Designing a minibinder against a fungal phosphatase domain

The target is a Swiss Army Knife protein from Agaricomycetes that contains a DSP-PTPase phosphatase domain. Its site for the binder is a strand flanked by helices and loops.

The target sequence, possibly one domain of the protein: MSTGWLQWDQETKFVSPGHKLYRSSAPSYAGSDSTQKLTETAVQYLQTQGIDSVISFNQVPYNATEMQLLKDAKISYLHLPVMDYTAATIQQLRSAIAFYKDPKHKATLVHCGFGWGRTGTGVTAIQLDATQGANPPESEWKSVNHVEESVQVAVLKQLKSELQKA

The starting 67-residue minibinder: VSEKFKELYKAEIGKNSKKIGSFFYSEDEIDPDSPAFQYYIESLLELSDKGIIYLSPEFIEELKKLR

Folding the sequences together gives this model.
């Protein structure tokens, strides 16, 4: 039976010690942000992977039933809505970073709709934080992490600059 | 967080969930001192200040108290 999570991958490079990082599409993705549907099977898969927290950049929220599935599975949830083809703000990215690094969270899934541009921006932000702005190199943001839009690159450049000044 | 904040937040999610998102810990009350929550409320205030989202004055006041 399909888990419903497309583009699924674990990020093992440039992560914070003690905090696993995963990425994917929205569950049940079928062509647009609004096709997101969290099923019991999808949640069971998160549990088999040890996921205890989810960060979504999809513009579409989980509905009350879907939220209850996460609550019943003891999975924390941060929803930072970002319209497709746009960039999360610096504050949203810093919220995501801090949520991922929360001592209560050992394994975080980051997703959006398709699982590329908005997700890749969030994953790259987390990796930049874990390496004080050093990694991944900008040449890998699009090619490896699937950052897509120039505005997404711009916000990551700003975040990198801020992290290197800290 | 206060019970007033919880009531106002629940109401804002009910009318604005696509714009404001949500924040919760699966087993605990929201810790207002957590950095993740502080950045989350800063993002809401920033979007409100720019006119991108509309938050009630009462909710804005409660967010500012939590900073």
């Amino acid at each position: 039976m399909s888990t419903g999570w497309l583009q699924w991958d674990q990020e093992t490079k440039f992560v914070s010690p003690g905090h696993k990082l995963y990425r994917s599409s929205a569950p049940s993705y079928a062509g647009s942000d609004s096709t997101q549907k969290l099923t019991e099977t999808a949640v069971q898969y998160l549990q088999t992977q040890g996921i205890d927290s989810v960060i979504s950049f999809n513009q579409v929220p989980y509905n009350a039933t879907e939220m209850q599935l996460l609550k019943d599975a003891k999975i924390s949830y941060l929803h930072l809505p970002v319209m497709d083809y746009t960039a999360a703000t610096i504050q949203q990215l810093r919220s995501a970073i801090a949520f991922y690094k929360d001592p209560k969270h050992k394994a975080t899934l980051v997703h959006c709709g398709f699982g590329w541009g908005r997700t890749g921006t969030g994953v790259t932000a987390i990796q930049l934080d874990a390496t004080q702005g050093a990694n991944p190199p900008e040449s890998e943001w699009k090619s490896v992490n699937h950052v897509e839009e120039s505005v997404q690159v711009a916000v990551l450049k700003q975040l990198k600059s801020e992290l290197q000044k800290a | 967080v206060s019970e007033k904040f919880k009531e106002l937040y629940k109401a804002e999610i009910g009318k604005n969930s696509k714009k404001i998102g949500s924040f919760f810990y699966s087993e605990d009350e929201i810790d207002p001192d957590s950095p993740a929550f502080q950045y989350y409320i800063e993002s809401l205030l920033e979007l409100s200040d720019k006119g991108i989202i509309y938050l009630s004055p009462e909710f804005i006041e409660e967010l500012k108290k939590l900073r």

The binder pairs a short strand with target strand S76–L80 and lays its second helix against the target helix bearing Q91 through F99. All structures and effects on binding here are inferred by computation, not observed. Each variant builds on the running best, initially the starting design.

What do S22→T and Y39→I do together? Binder strand residue S22 shares a backbone hydrogen bond with target H79, while helical Y39 rests against target R94 and S95. The variant underperforms badly in silico. Those contacts survive and T22 adds target M67 and Y77, but binder Y25 trades target F99 for K104, and binder S26 loses a hydrogen bond. Either branched side chain might shift the fit.

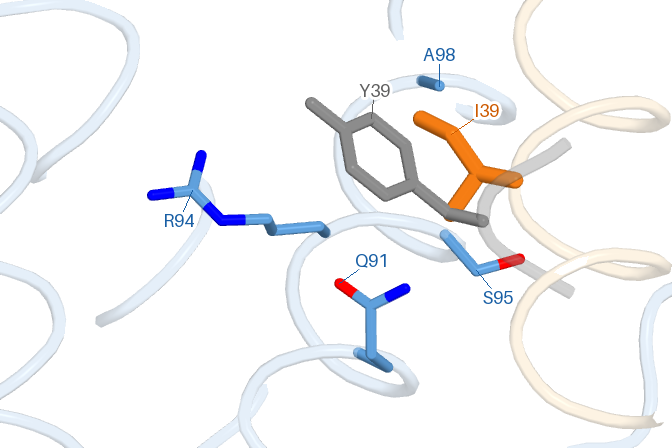
Y39→I beside target R94 and S95, with the old side chain gray, the new one orange and target residues blue. Throughout, dashed lines are the polar contacts of just the one model drawn; the text follows the consensus of the predictions, so the two can differ.

How does F23→W fare, where the binder strand meets target L78 and F99? It comes out behind in the prediction. Tryptophan keeps L78 but loses F99, and the following binder loop sheds contacts, suggesting that the larger ring fits this hydrophobic patch less well.

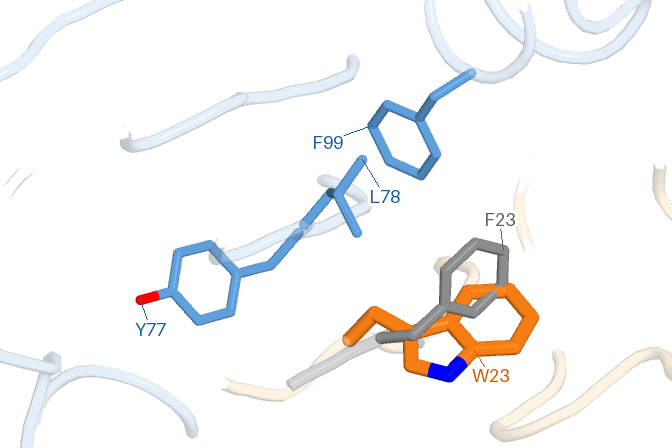
F23→W near target L78 and F99.

What about G21→W, at a binder loop glycine that grazes target H79 and P81? This variant underperforms by a wide margin in silico and cannot be placed reliably. The turn into the strand may need glycine's small size or flexibility.

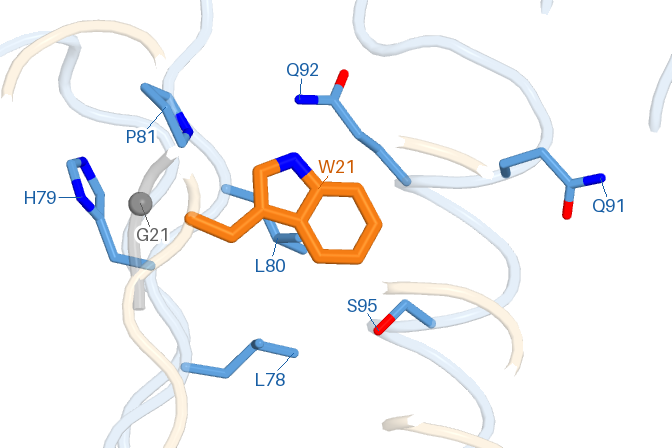
G21→W near target H79, L80 and P81.

What follows from S26→T with Y40→H? Binder loop residue S26 hydrogen-bonds to target K74 and S76 and touches I75, while helical Y40 skims target L78–L80 and S95. The pair comes out far behind in the prediction. No dependable placement emerges, so contacts cannot identify the cause.

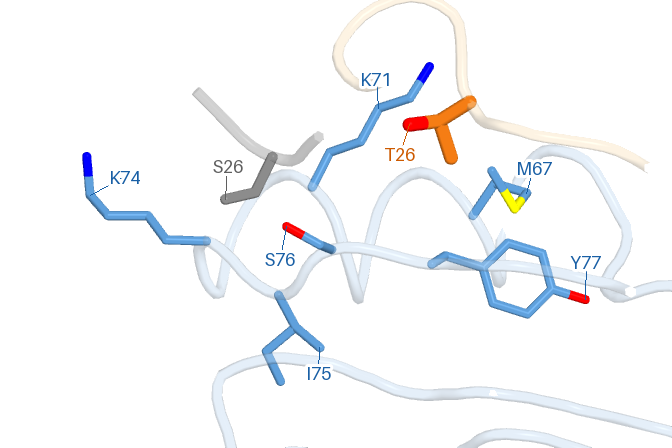
S26→T, overlaid on the earlier design's pose, near target K74, I75 and S76.

Where does I20→L lead? Binder I20, in the first helix, only brushes target H79 and P81. In silico the variant underperforms severely, and its position is uncertain. Isoleucine's shape may support the binder's own fold.

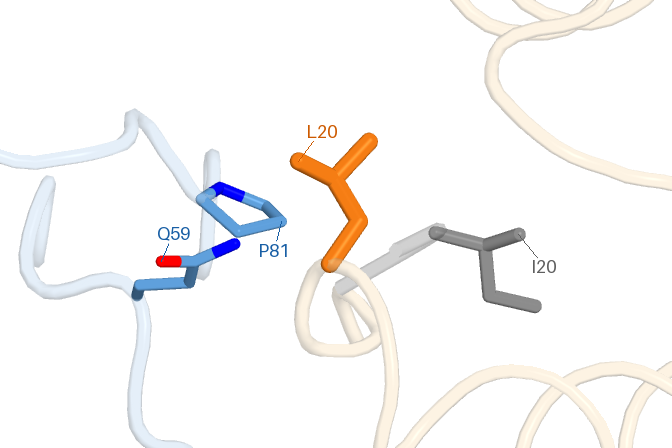
I20→L, overlaid on the earlier design's pose, near target Q59 and P81.

What happens with F23→D and E46→N? Binder F23 lies against target L78 and F99, and helical E46 scarcely reaches target T89 and Q91. The prediction puts this variant far behind, with no clear docking. A charge facing the hydrophobic patch is a plausible cause, though neither substitution is tested alone.

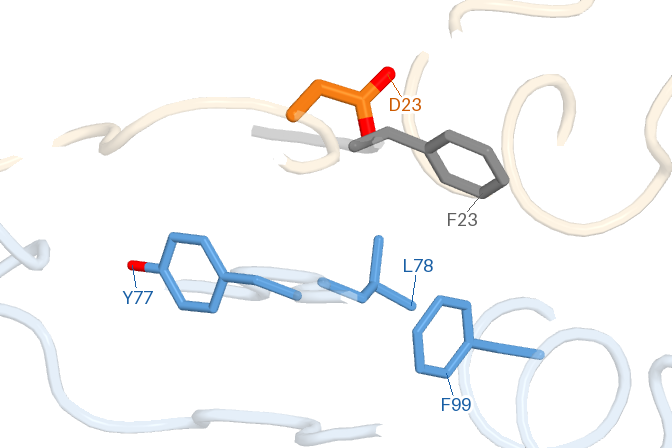
F23→D near target L78 and F99.

And S26→F, where the binder's serine engages target K74, I75 and S76? It comes out about level in the prediction, and serine stays. The ring touches these residues and the backbone bond to S76 persists, so added packing may offset the lost hydrogen bond to K74.

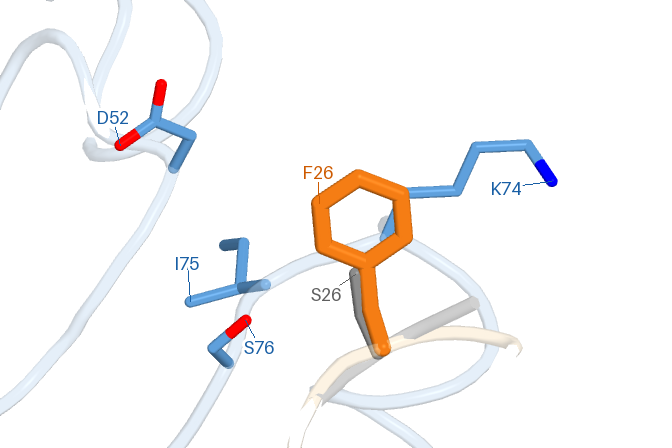
S26→F near target K74, I75 and S76.

How do G21→S and F24→L combine? Binder G21 lightly meets target H79 and P81, while strand residue F24 contacts target M67, K71 and Y77 and pairs with the Y77 backbone. The variant underperforms heavily in silico, without a trustworthy placement. Losing glycine's flexibility or adding leucine's branch could each be responsible.

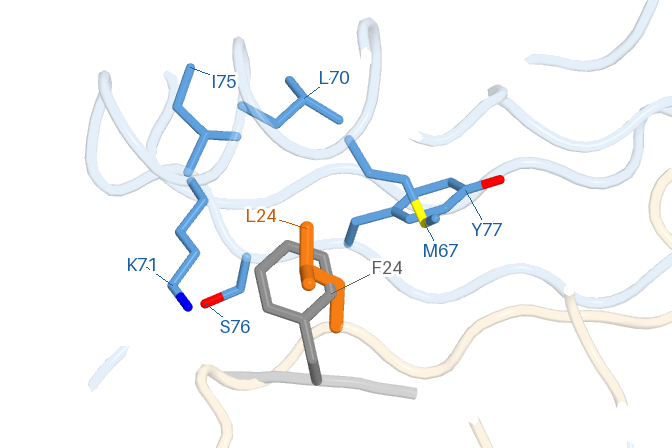
F24→L near target M67, K71 and Y77.

What of F24→M with Y39→F? Binder F24 sits against target M67, K71 and Y77, and binder Y39 against target R94 and S95. This variant outperforms the start in silico and becomes the running best. M24 retains K71 and the Y77 pairing, though not M67 here, F39 keeps its partners, and binder S26 gains a backbone bond to target K71. Methionine's flexibility or removal of tyrosine's hydroxyl may help, but their effects cannot be separated.

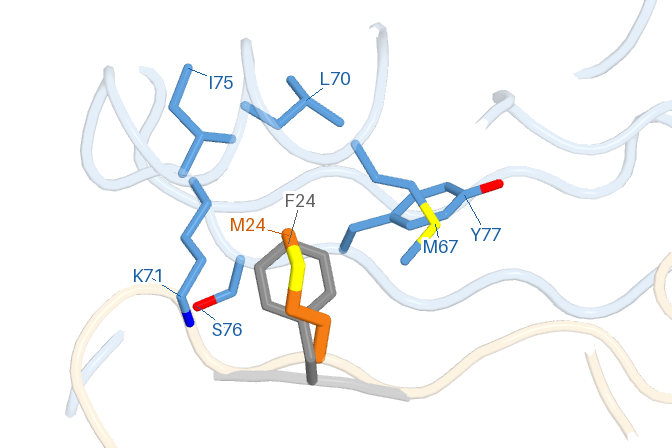
F24→M near target M67, K71 and Y77.

What does Y25→E do? This binder loop tyrosine touches target F99, K104 and H105 and hydrogen-bonds to D102. The variant comes out ahead in the prediction and is carried forward. Glutamate hydrogen-bonds to target S76 and H105 and lies against positively charged K104, which apparently outweighs its closeness to negatively charged D102.

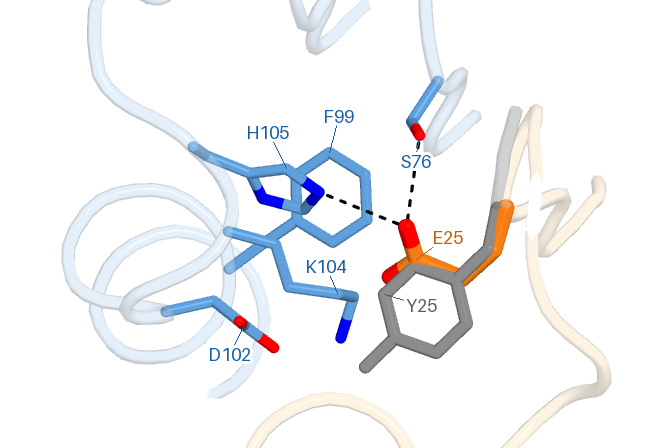
Y25→E near target S76, D102, K104 and H105.

How about K18→S and S43→E, one in each of the binder's first two helices? K18 contacts target P61, and S43 target Q91. Together they outperform the running best in silico, and both are kept. S18 makes only glancing contact, whereas E43 hydrogen-bonds to target T89 and lies along Q91 and Q92. That longer reach is a plausible benefit, although S18 may contribute.

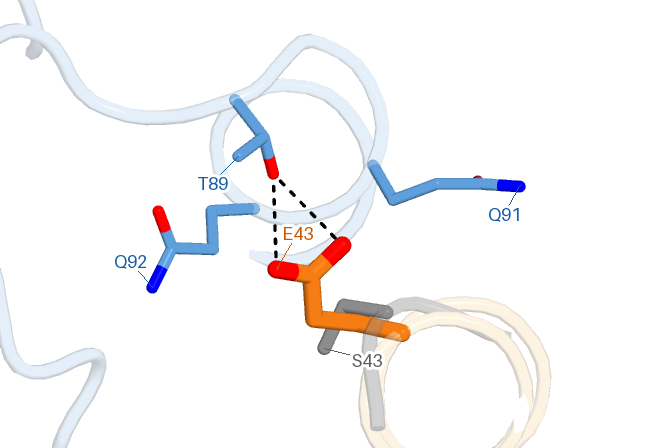
S43→E near target T89, Q91 and Q92.

What comes of S17→I with E43→L? Binder S17, in the first helix, touches target P61, and binder E43 engages target T89, Q91 and Q92. The pair falls far behind in the prediction. I17 keeps P61 and L43 keeps the glutamines, but the T89 bond disappears, as do some loop contacts with target K74. New packing elsewhere seems not to compensate, and either substitution could be at fault.

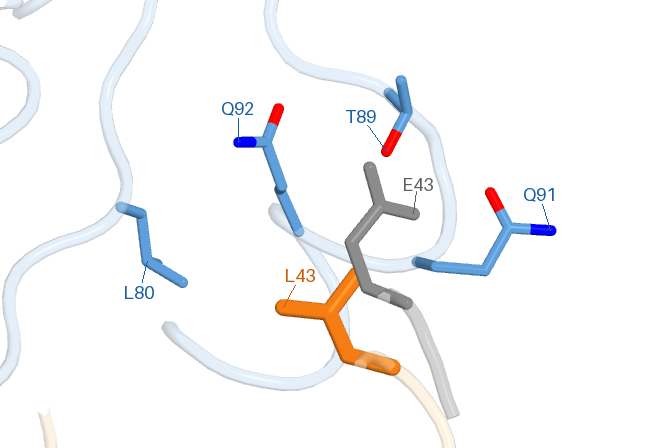
E43→L near target T89, Q91 and Q92.

What if E25→Y accompanies A36→V? Binder E25 now hydrogen-bonds to target K71, S76 and H105. Helical A36 touches target A98 and F99 and bonds to S95 through its backbone. In silico this variant underperforms greatly and has no reliable placement. Tyrosine presumably surrenders the earlier gain, but previous designs dock with it, so crowding by valine is also suspect.

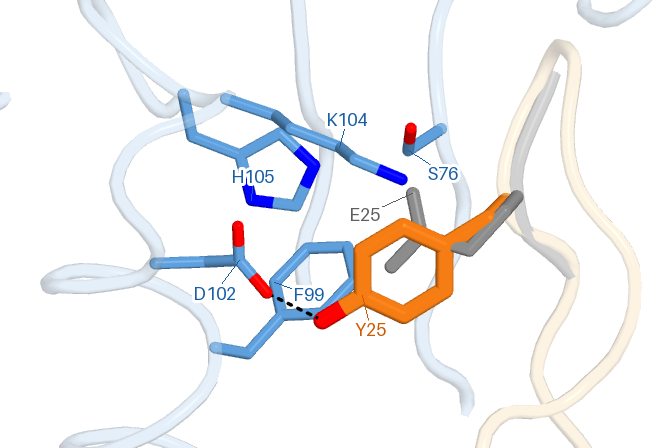
E25→Y near target S76, D102, K104 and H105.

How does Y40→I turn out, where the binder's second helix just reaches target L78–L80 and S95? It comes out far behind in the prediction. Isoleucine still grazes L78 and S95, and although some packing appears elsewhere, contacts with target P61 and K74 are lost. Tyrosine may brace the binder's shape.

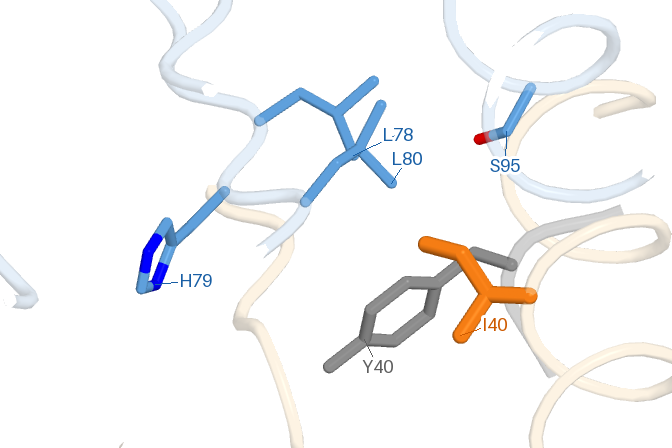
Y40→I near target L78, H79, L80 and S95.

What results from A36→G and E46→V? Binder A36 meets target S95, A98 and F99, and binder E46 now hydrogen-bonds to target Q91. The prediction is roughly a tie, and neither substitution is kept. Glycine retains only the backbone bond to S95, and valine finds no lasting partner. The lost contacts may be dispensable, or opposing effects may cancel.

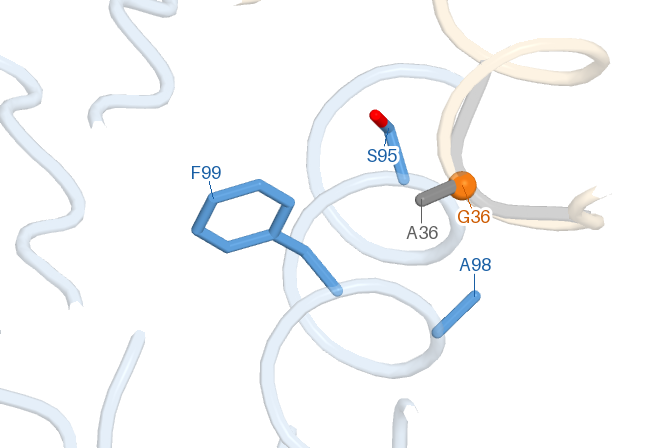
A36→G near target S95, A98 and F99.

And A36→I with E42→Q? Binder A36 faces target S95, A98 and F99, while E42, on the same helix, touches target Q91. The variant underperforms sharply in silico, with its docking unresolved. As with valine, a branched side chain at 36 may hold the helices apart, though the lost charge could also matter.

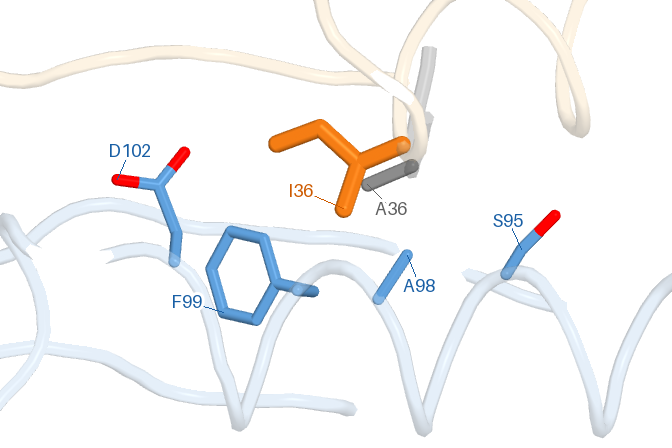
A36→I near target S95, A98 and F99.

The best design overall carries K18→S, F24→M, Y25→E, Y39→F and S43→E. It comes out far ahead of the start in the prediction, with a confidently modelled interface.

Its sequence: VSEKFKELYKAEIGKNSSKIGSFMESEDEIDPDSPAFQFYIEELLELSDKGIIYLSPEFIEELKKLR

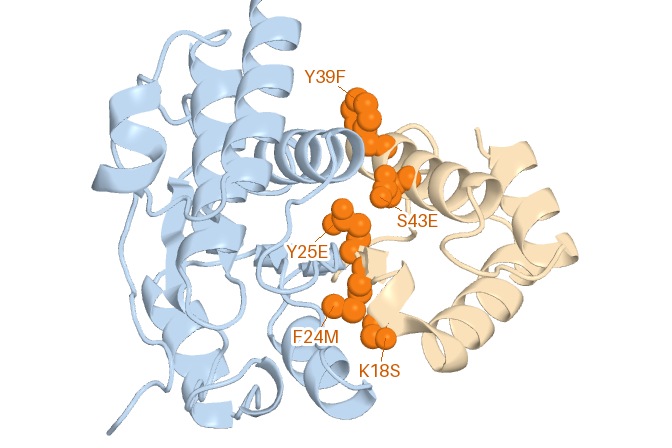
The final complex, with the target pale blue, the binder pale orange and side chains that differ from the start as orange spheres.

The predictions favor a binder strand whose backbone at 22 and 24 pairs with target H79 and Y77. Phenylalanine at 23 covers target L78 and F99, and methionine at 24 meets target M67, K71 and Y77 in the final model. In the following loop, glutamate at 25 suits the polar patch around target H105, position 26 accepts serine or phenylalanine, and binder E27 forms a salt bridge with target K74.

Along the second helix, they favor a small residue at 36, an aromatic ring at 39 against target R94 and S95, and glutamate at 43 reaching target T89, although these preferences, like that at 24, rest on paired substitutions. They argue against replacing binder I20, G21 or Y40 merely because these make little contact, and against tryptophan at 23. More tentatively, they disfavor charge at 23, branched bulk at 36 and leucine at 43.